The target is a Cro/Cl family transcriptional regulator: MTQRLKLKDYADRFGQTKAASDLGVYQSAIFKAINSKRNITVTVHEDGSVSAEELKPFPSNRRDSQAA

Our starting binder is an antibody Fv: VH: QVQLVQSGAEVKKPGSSVKVSCKASGGILHLNIVHWVRQAPGQGLEWIGRIFQEFGWINYNQKFKGRATITADKSTSTAYMELSSLRSEDTAVYYCARIENLRGLTFGYWGQGTLVTVSS VL: QIQLTQSPSSLSASVGDRVTITCSASSSVKYIYWYQQKPGKAPKAWIYYKDKLESGVPSRFSGSGSGTDYTLTISSLQPEDFATYYCQQREGATWTFGGGTKVEIK

Computed backbone of the complex, before any changes:
Amino acid sequence: MTQRLKLKDYADRFGQTKAASDLGVYQSAIFKAINSKRNITVTVHEDGSVSAEELKPFPSNRRDSQAA
Amino acid sequence: QVQLVQSGAEVKKPGSSVKVSCKASGGILHLNIVHWVRQAPGQGLEWIGRIFQEFGWINYNQKFKGRATITADKSTSTAYMELSSLRSEDTAVYYCARIENLRGLTFGYWGQGTLVTVSS
Amino acid sequence: QIQLTQSPSSLSASVGDRVTITCSASSSVKYIYWYQQKPGKAPKAWIYYKDKLESGVPSRFSGSGSGTDYTLTISSLQPEDFATYYCQQREGATWTFGGGTKVEIK
Repeated sequence: MTQRLKLKDYADRFGQTKAASDLGVYQSAIFKAINSKRNITVTVHEDGSVSAEELKPFPSNRRDSQAA
Repeated sequence: QVQLVQSGAEVKKPGSSVKVSCKASGGILHLNIVHWVRQAPGQGLEWIGRIFQEFGWINYNQKFKGRATITADKSTSTAYMELSSLRSEDTAVYYCARIENLRGLTFGYWGQGTLVTVSS
Repeated sequence: QIQLTQSPSSLSASVGDRVTITCSASSSVKYIYWYQQKPGKAPKAWIYYKDKLESGVPSRFSGSGSGTDYTLTISSLQPEDFATYYCQQREGATWTFGGGTKVEIK
């Protein structure tokens, strides 16, 4: 059994600091990924481990209109 | 400065039940994964079960399934383990342990242990 | 549920000796954890992910292995290393411990 959440939903539920700790990154990486609207799904496995996957288009297709 | 404080030692008769508590203090873990482990005198560590409180996931060692009941109260940061139909071989120190983080899943925080003695 | 067999169950060694403790799993596991326990105290996390030392663990400790066979090694045994060492696995959301290895200093 597993639980899957979008990164933003995971961070909203548990806090950005906790999300960063769980994924082994700095909080700034979580903040930037959410603000850039990256398509990241966090999976919480039954043993309590977490993993994350990012869906990217192939080939990469980015628009210039991103704001900081 | 997370501390796990367990309830006090108990002396029980065979056939009865015991409920041990484990309260987190001095800090708050964001995810409440609590394991219960026991150690009979002079013996090794034995995993009883685990509650992943945030998702309501509970797993037991098959040896204890049907006798052990693990619960948690999020509002008081307290976990409980109840063991029924006690026998003399259930005499042990019962520990609660919490996961330090979800990357390593190490039992990084341990309670002081609760001695449960089952004797007639 | 995966069973862990530790060997030896106990050993005596002199200060300065190299000590190796084994942990064998009944089927393949990805990660083995090691705990140190001194008499009368709760266990302490010691090695995680088979070979990563917890904070404060002396560099004379190391872990290695893969599949079913894992080891904890103390390169030069010190008096404070007198303890019982337990391996642990977590496959299938079940946690099992090895039977322990008691290390005694001569």

Every structure and binding effect we discuss is predicted by computation, not measured. Numbering runs sequentially along each chain. Binder residues carry a VH or VL label, and unlabelled residues belong to the target.

Picture the site in three parts. VH Phe52, VH Phe55 and VH Trp57 cover a patch around Gln3, Phe14 and Val44, beside a salt bridge from VH Glu54 to Arg13. CDR-H1 and CDR-H3 meet the helical stretch bearing Lys18, Ser21 and Asp22. Finally, VH Arg50, VH Leu105 and CDR-L3 surround the loop at Glu46 and Asp47.

## Design 1

We begin with VH L31Y, VH R50V and VL W95H, and the modelled interaction gets much weaker. The original residues touch Phe14, hydrogen-bond to the Glu46 backbone and rest against Asp47, respectively. The variant cannot be placed reliably, so its contacts are unknown. The start remains the parent, our best design so far.

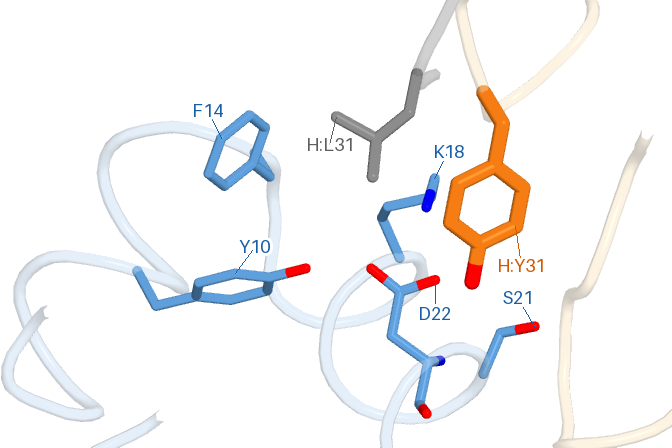
VH L31Y is overlaid on the parent's pose near Phe14 and Lys18, with the old side chain gray, the new one orange and target residues blue. Here and below, any dashes link polar atoms that lie close in one sampled model; the text goes by what most predictions agree on, which may be fewer bonds.

## Design 2

With VH E54K, VH F55W and VL R90G, the modelled interaction is far weaker. No dependable pose emerges, but two salt bridges are probably lost: lysine brings a like charge toward Arg13, and glycine offers Asp47 no side chain.

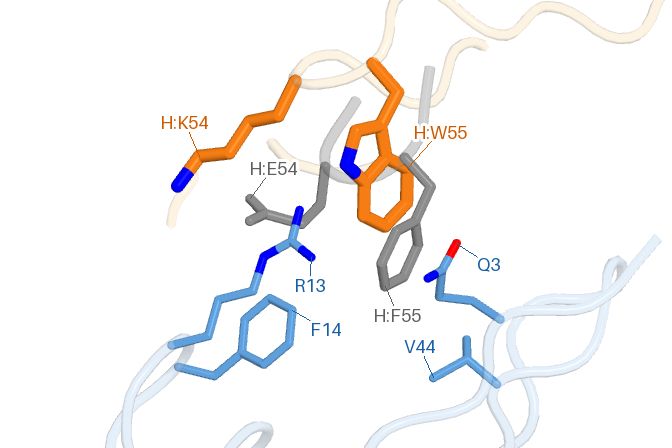
VH F55W and VH E54K are overlaid on the parent's pose near Arg13, Phe14 and Val44.

## Design 3

Combining VH F52G, VH W57R and VL R90L greatly weakens the modelled interaction. Both original rings touch Val44, and the tryptophan also covers the target's first three residues. The new arrangement is uncertain, but losing aromatic surface along with the Asp47 salt bridge is plausibly costly.

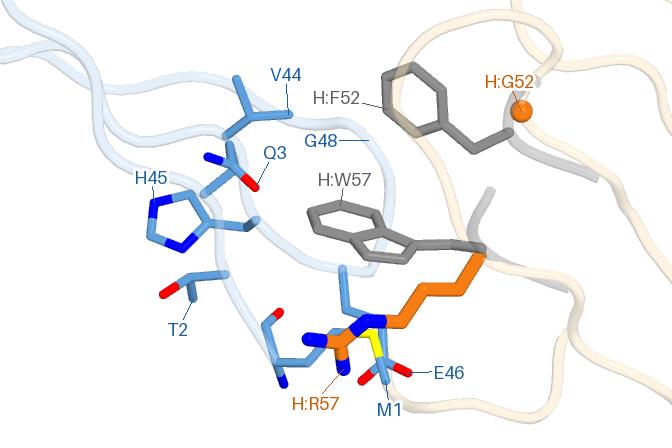
VH W57R and VH F52G are laid onto the parent's pose beside Gln3, Val44 and Gly48.

## Design 4

Next come VH L31Y, VH R103T and VH L105F, giving a weaker modelled interaction. In the parent, the leucines meet Phe14 and the Gly48 region, while the arginine hydrogen-bonds to the Ser21 backbone. We have no trustworthy new contacts and cannot separate the substitutions.

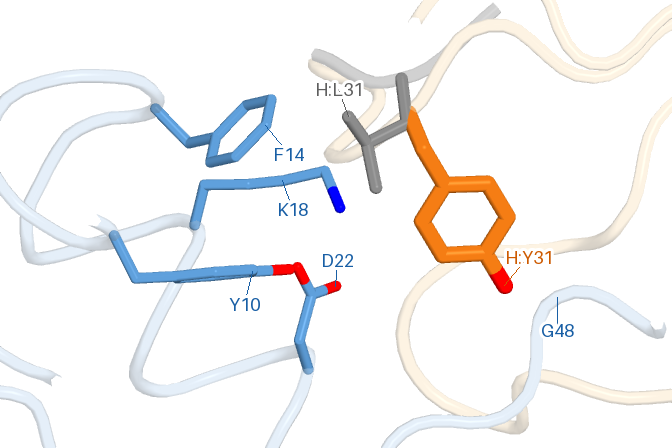
VH L31Y is superimposed on the parent's pose near Tyr10, Phe14 and Lys18.

## Design 5

VH E54D, VH W57L and VH N101S leave the modelled interaction much weaker. All three side chains shrink. Aspartate may struggle to reach Arg13, and leucine may cover less target than tryptophan, although the pose is too doubtful to confirm either.

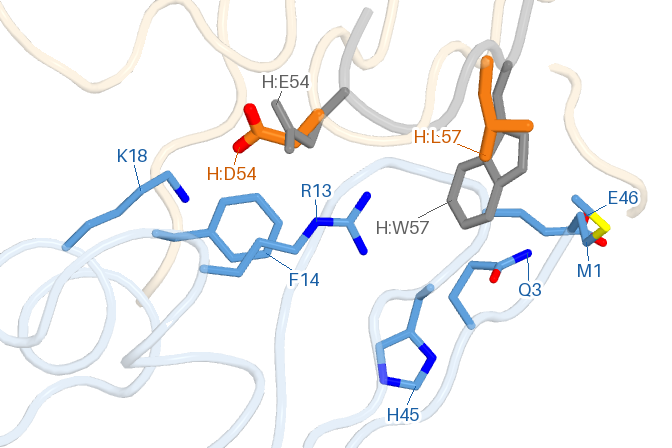
VH W57L and VH E54D appear with Met1, Gln3, Arg13 and His45.

## Design 6

After VH L31W, VH F55E and VH L105Y, the modelled interaction weakens sharply. Placement is unresolved. Glutamate probably suits nonpolar Phe14 and Val44 poorly, and the larger rings may crowd spaces that leucines filled.

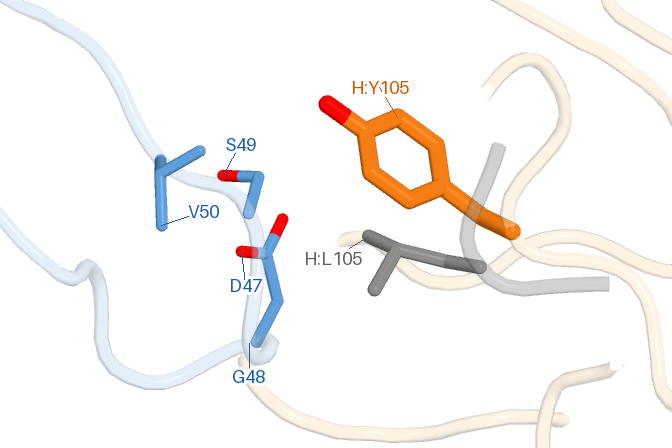
VH L105Y is overlaid on the parent's pose beside Asp47, Gly48 and Ser49.

## Design 7

Now take VH F52L alone: the modelled interaction gets weaker. Phenylalanine lies against Val44 and Gly48, while leucine's position is uncertain. Both are hydrophobic, which suggests that the ring's size or flatness matters.

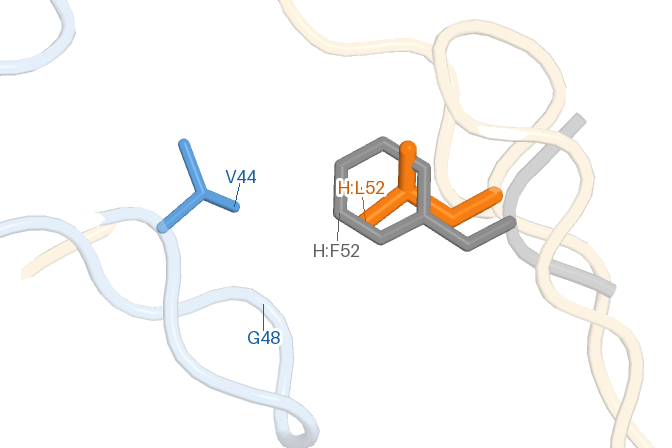
VH F52L is shown with Val44 and Gly48.

## Design 8

VH H30A, VH E54Y and VH F55Q make the modelled interaction far weaker. The original residues supply a Lys18 contact, the Arg13 salt bridge and packing against Phe14 and Val44. Any of these could suffer, and no reliable pose tells us which.

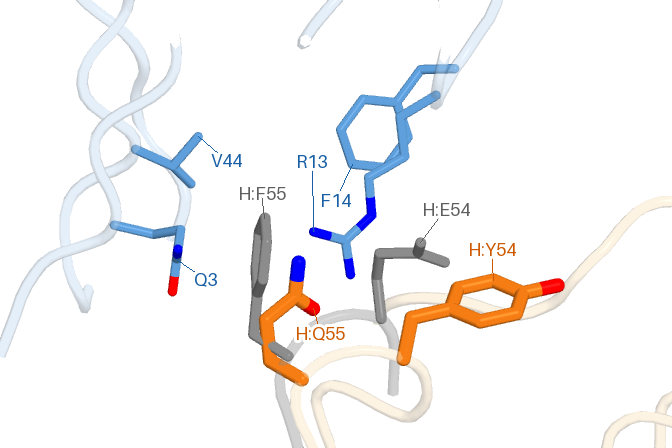
VH F55Q and VH E54Y are laid onto the parent's pose near Arg13, Phe14 and Val44.

## Design 9

With VL R90Y by itself, the modelled interaction becomes much weaker. Neutral tyrosine cannot keep arginine's salt bridge to Asp47. Its own contacts are unclear, but this parent seems to depend on that pairing.

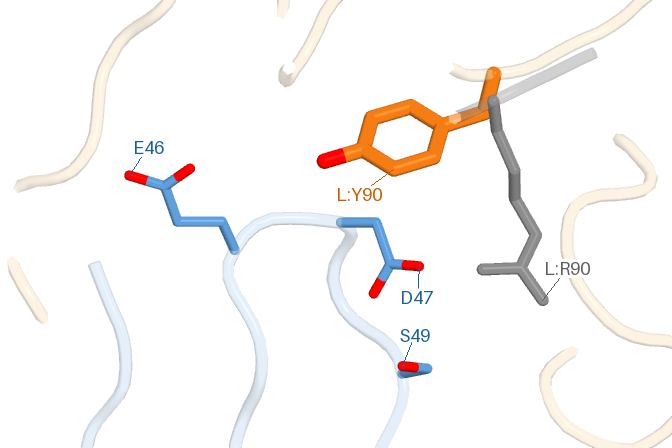
VL R90Y appears beside Glu46, Asp47 and Ser49.

## Design 10

Pairing VH F55H with VH L105H weakens the modelled interaction greatly. Polar rings replace hydrophobic side chains facing Phe14 and the Gly48 region. Poorer packing is a reasonable guess, though the geometry is unsettled.

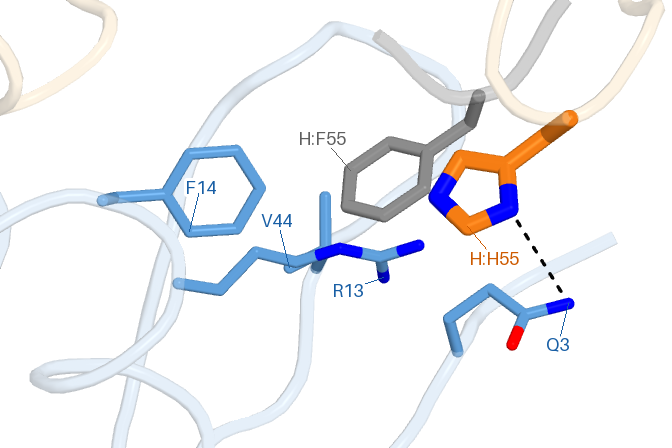
VH F55H is shown among Gln3, Arg13, Phe14 and Val44.

## Design 11

For VL R90Q, the modelled interaction is far weaker, and the start is still our parent. Glutamine is polar but uncharged. Even without a credible pose, this again points to the charge opposite Asp47 mattering in this parent.

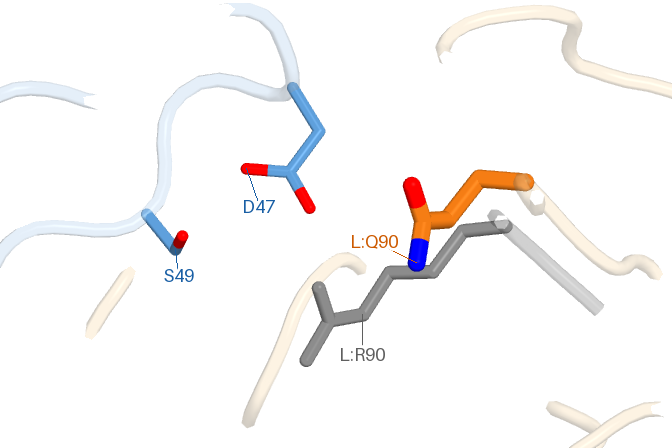
VL R90Q is drawn with Asp47 and Ser49.

## Design 12

Next come VH I33V, VH R50K and VH F55W, and the modelled interaction gets stronger. Lysine keeps the hydrogen bond to the Glu46 backbone, and valine, like isoleucine, only grazes the target. Tryptophan retains Gln3, Phe14 and Val44 while adding Leu5 and Arg13.

Elsewhere, VH Phe52 gains Phe14, while CDR-H3 gives up packing against Asp22, Gly24 and Val50. Fuller coverage around Phe14 may help, but no substitution is isolated. All three pass into the new parent.

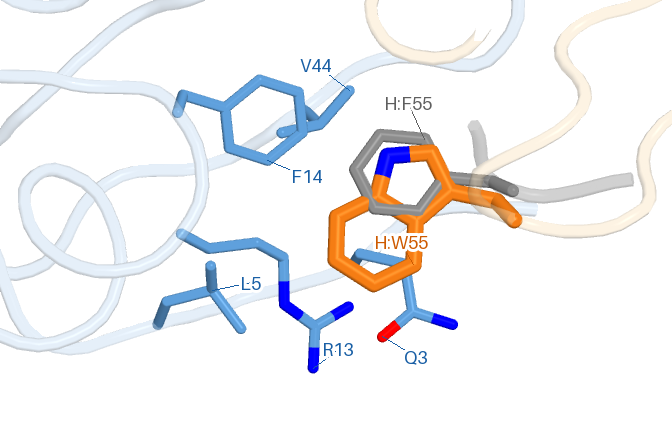
VH F55W is shown with Gln3, Leu5, Arg13, Phe14 and Val44.

## Design 13

VH N32R makes the modelled interaction much weaker, so the parent stays. Asparagine hydrogen-bonds to Lys18. Arginine cannot be placed with confidence, but its positive charge would plausibly repel that lysine.

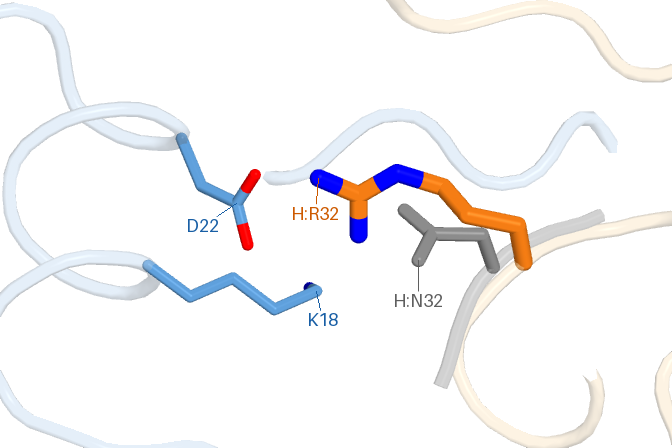
VH N32R appears near Lys18 and Asp22.

## Design 14

With VH L102N, the modelled interaction strengthens. In this parent, leucine merely brushes Ser21. Asparagine hydrogen-bonds to the Ser21 backbone and sits against Ser21 and Asp22, so its amide appears useful in this loop arrangement. We carry it forward.

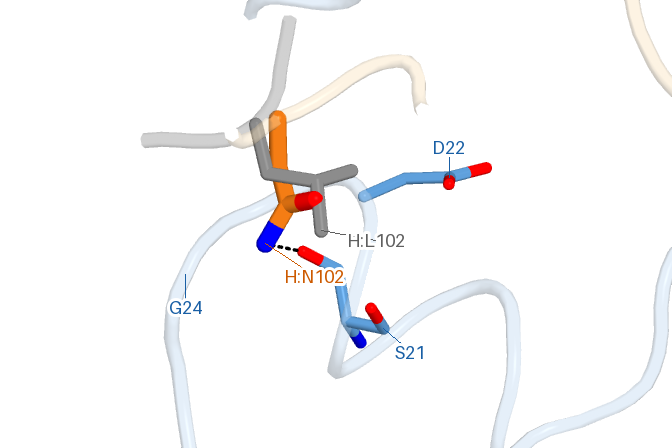
VH L102N is drawn beside Ser21, Asp22 and Gly24.

## Design 15

VH N32Y and VH W55F together give a stronger modelled interaction and become the parent. The asparagine now scarcely reaches Lys18, whereas tyrosine lies against it, perhaps because a neutral ring suits lysine's long side chain. Phenylalanine touches the same residues as tryptophan did. Meanwhile, VH Glu54 regains a backbone hydrogen bond to Arg13, and VH Asn101 loses its Asp22 packing.

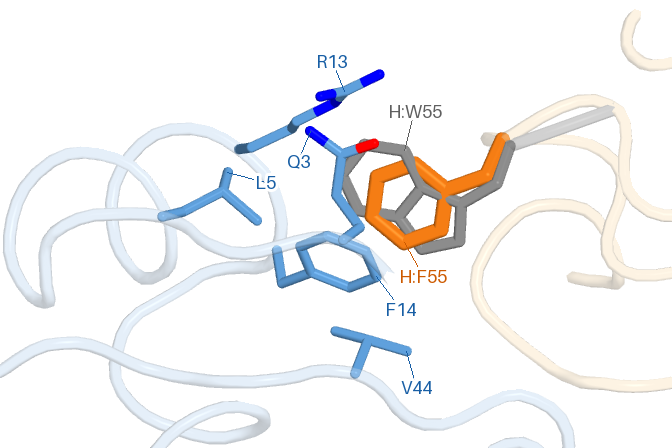
VH W55F appears among Gln3, Leu5, Arg13, Phe14 and Val44.

## Design 16

Combine VH V33I, VH N102L and VL R90Y, and the modelled interaction grows stronger, giving a new parent. All three outgoing residues make only glancing contact. Now isoleucine meets Gly48, and tyrosine rests against Asp47. Leucine nestles against Asp22, Val44 and Val50, its backbone hydrogen-bonding to Asp22 and to the Val50 backbone.

VH Asn101 also gains a hydrogen bond to Ser21, although VH Lys50 loses its bond to Glu46 and VH Phe52 leaves Val44. Why does VL R90Y fare differently from design 9? Possibly because this parent has no salt bridge there to lose, though the accompanying substitutions could also be compensating.

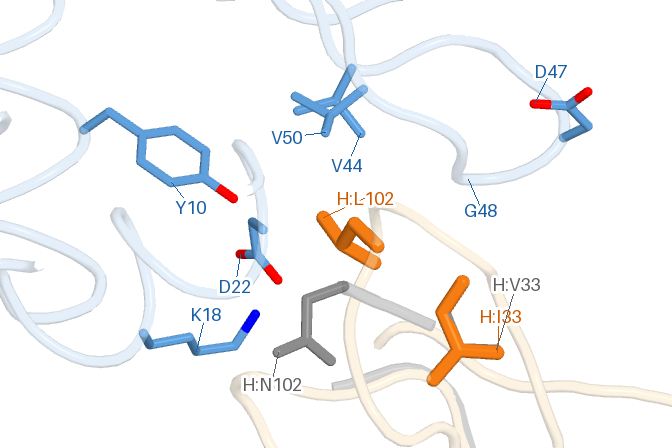
VH N102L and VH V33I are shown near Asp22, Val44, Gly48 and Val50, with the old binder laid onto the new pose.

## Design 17

With VH N101R, the modelled interaction gets much weaker, and the parent stands. Arginine trades the Ser21 hydrogen bond for a salt bridge to Asp22 and a bond to the Gly48 backbone. However, it approaches positive Lys18, and VH Leu102 loses its backbone hydrogen bonds. Those costs apparently outweigh the gains.

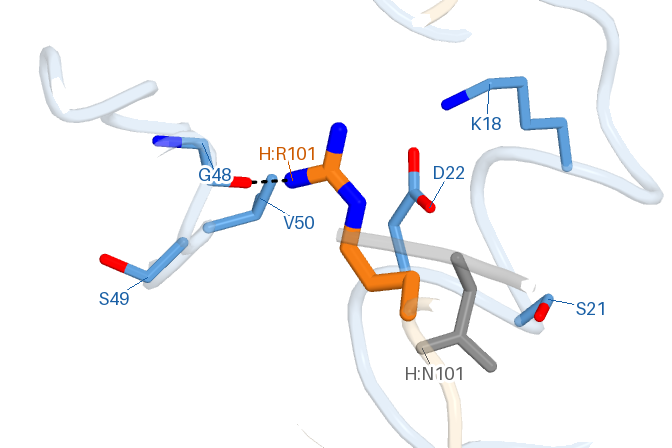
VH N101R is drawn with Lys18, Ser21, Asp22 and Gly48.

## What the target wants

Design 16 is the best overall: VH: QVQLVQSGAEVKKPGSSVKVSCKASGGILHLYIVHWVRQAPGQGLEWIGKIFQEFGWINYNQKFKGRATITADKSTSTAYMELSSLRSEDTAVYYCARIENLRGLTFGYWGQGTLVTVSS VL: QIQLTQSPSSLSASVGDRVTITCSASSSVKYIYWYQQKPGKAPKAWIYYKDKLESGVPSRFSGSGSGTDYTLTISSLQPEDFATYYCQQYEGATWTFGGGTKVEIK

Its modelled interaction is far stronger than the start's, with a confidently predicted interface. After the reversions, it differs only by VH N32Y, VH R50K and VL R90Y.

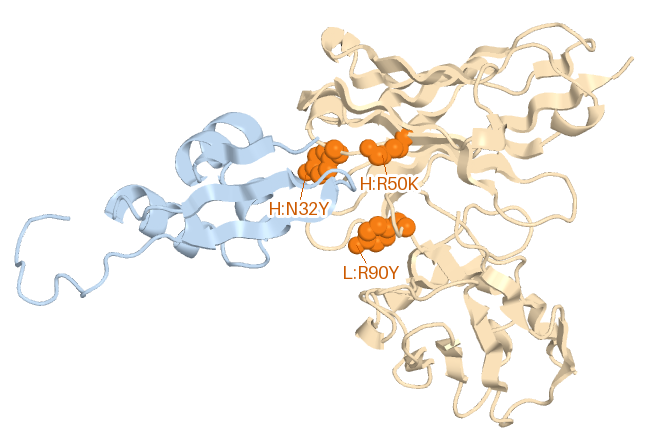
The final complex shows the target in pale blue, the binder in pale orange and side chains that differ from the start as orange spheres.

The predictions favor aromatic cover over the Phe14 and Val44 patch: VH Phe52, VH Trp57, and phenylalanine or tryptophan at VH 55, with VH Glu54 pairing with Arg13. Along the helix, they favor neutral VH Leu31 and VH Tyr32 against Lys18, and VH Asn101 bonding to Ser21. Hydrophobic VH Leu102 suits the site when it reaches Val44 and Val50, with VH Leu105 over Gly48 and Ser49.

Opposite Asp47, context matters: VL 90 favors arginine while the salt bridge is present, but accepts tyrosine in the final arrangement. Above all, the predictions argue against shrinking the CDR-H2 aromatics, making them polar, or placing arginine near Lys18 at VH 32 or VH 101.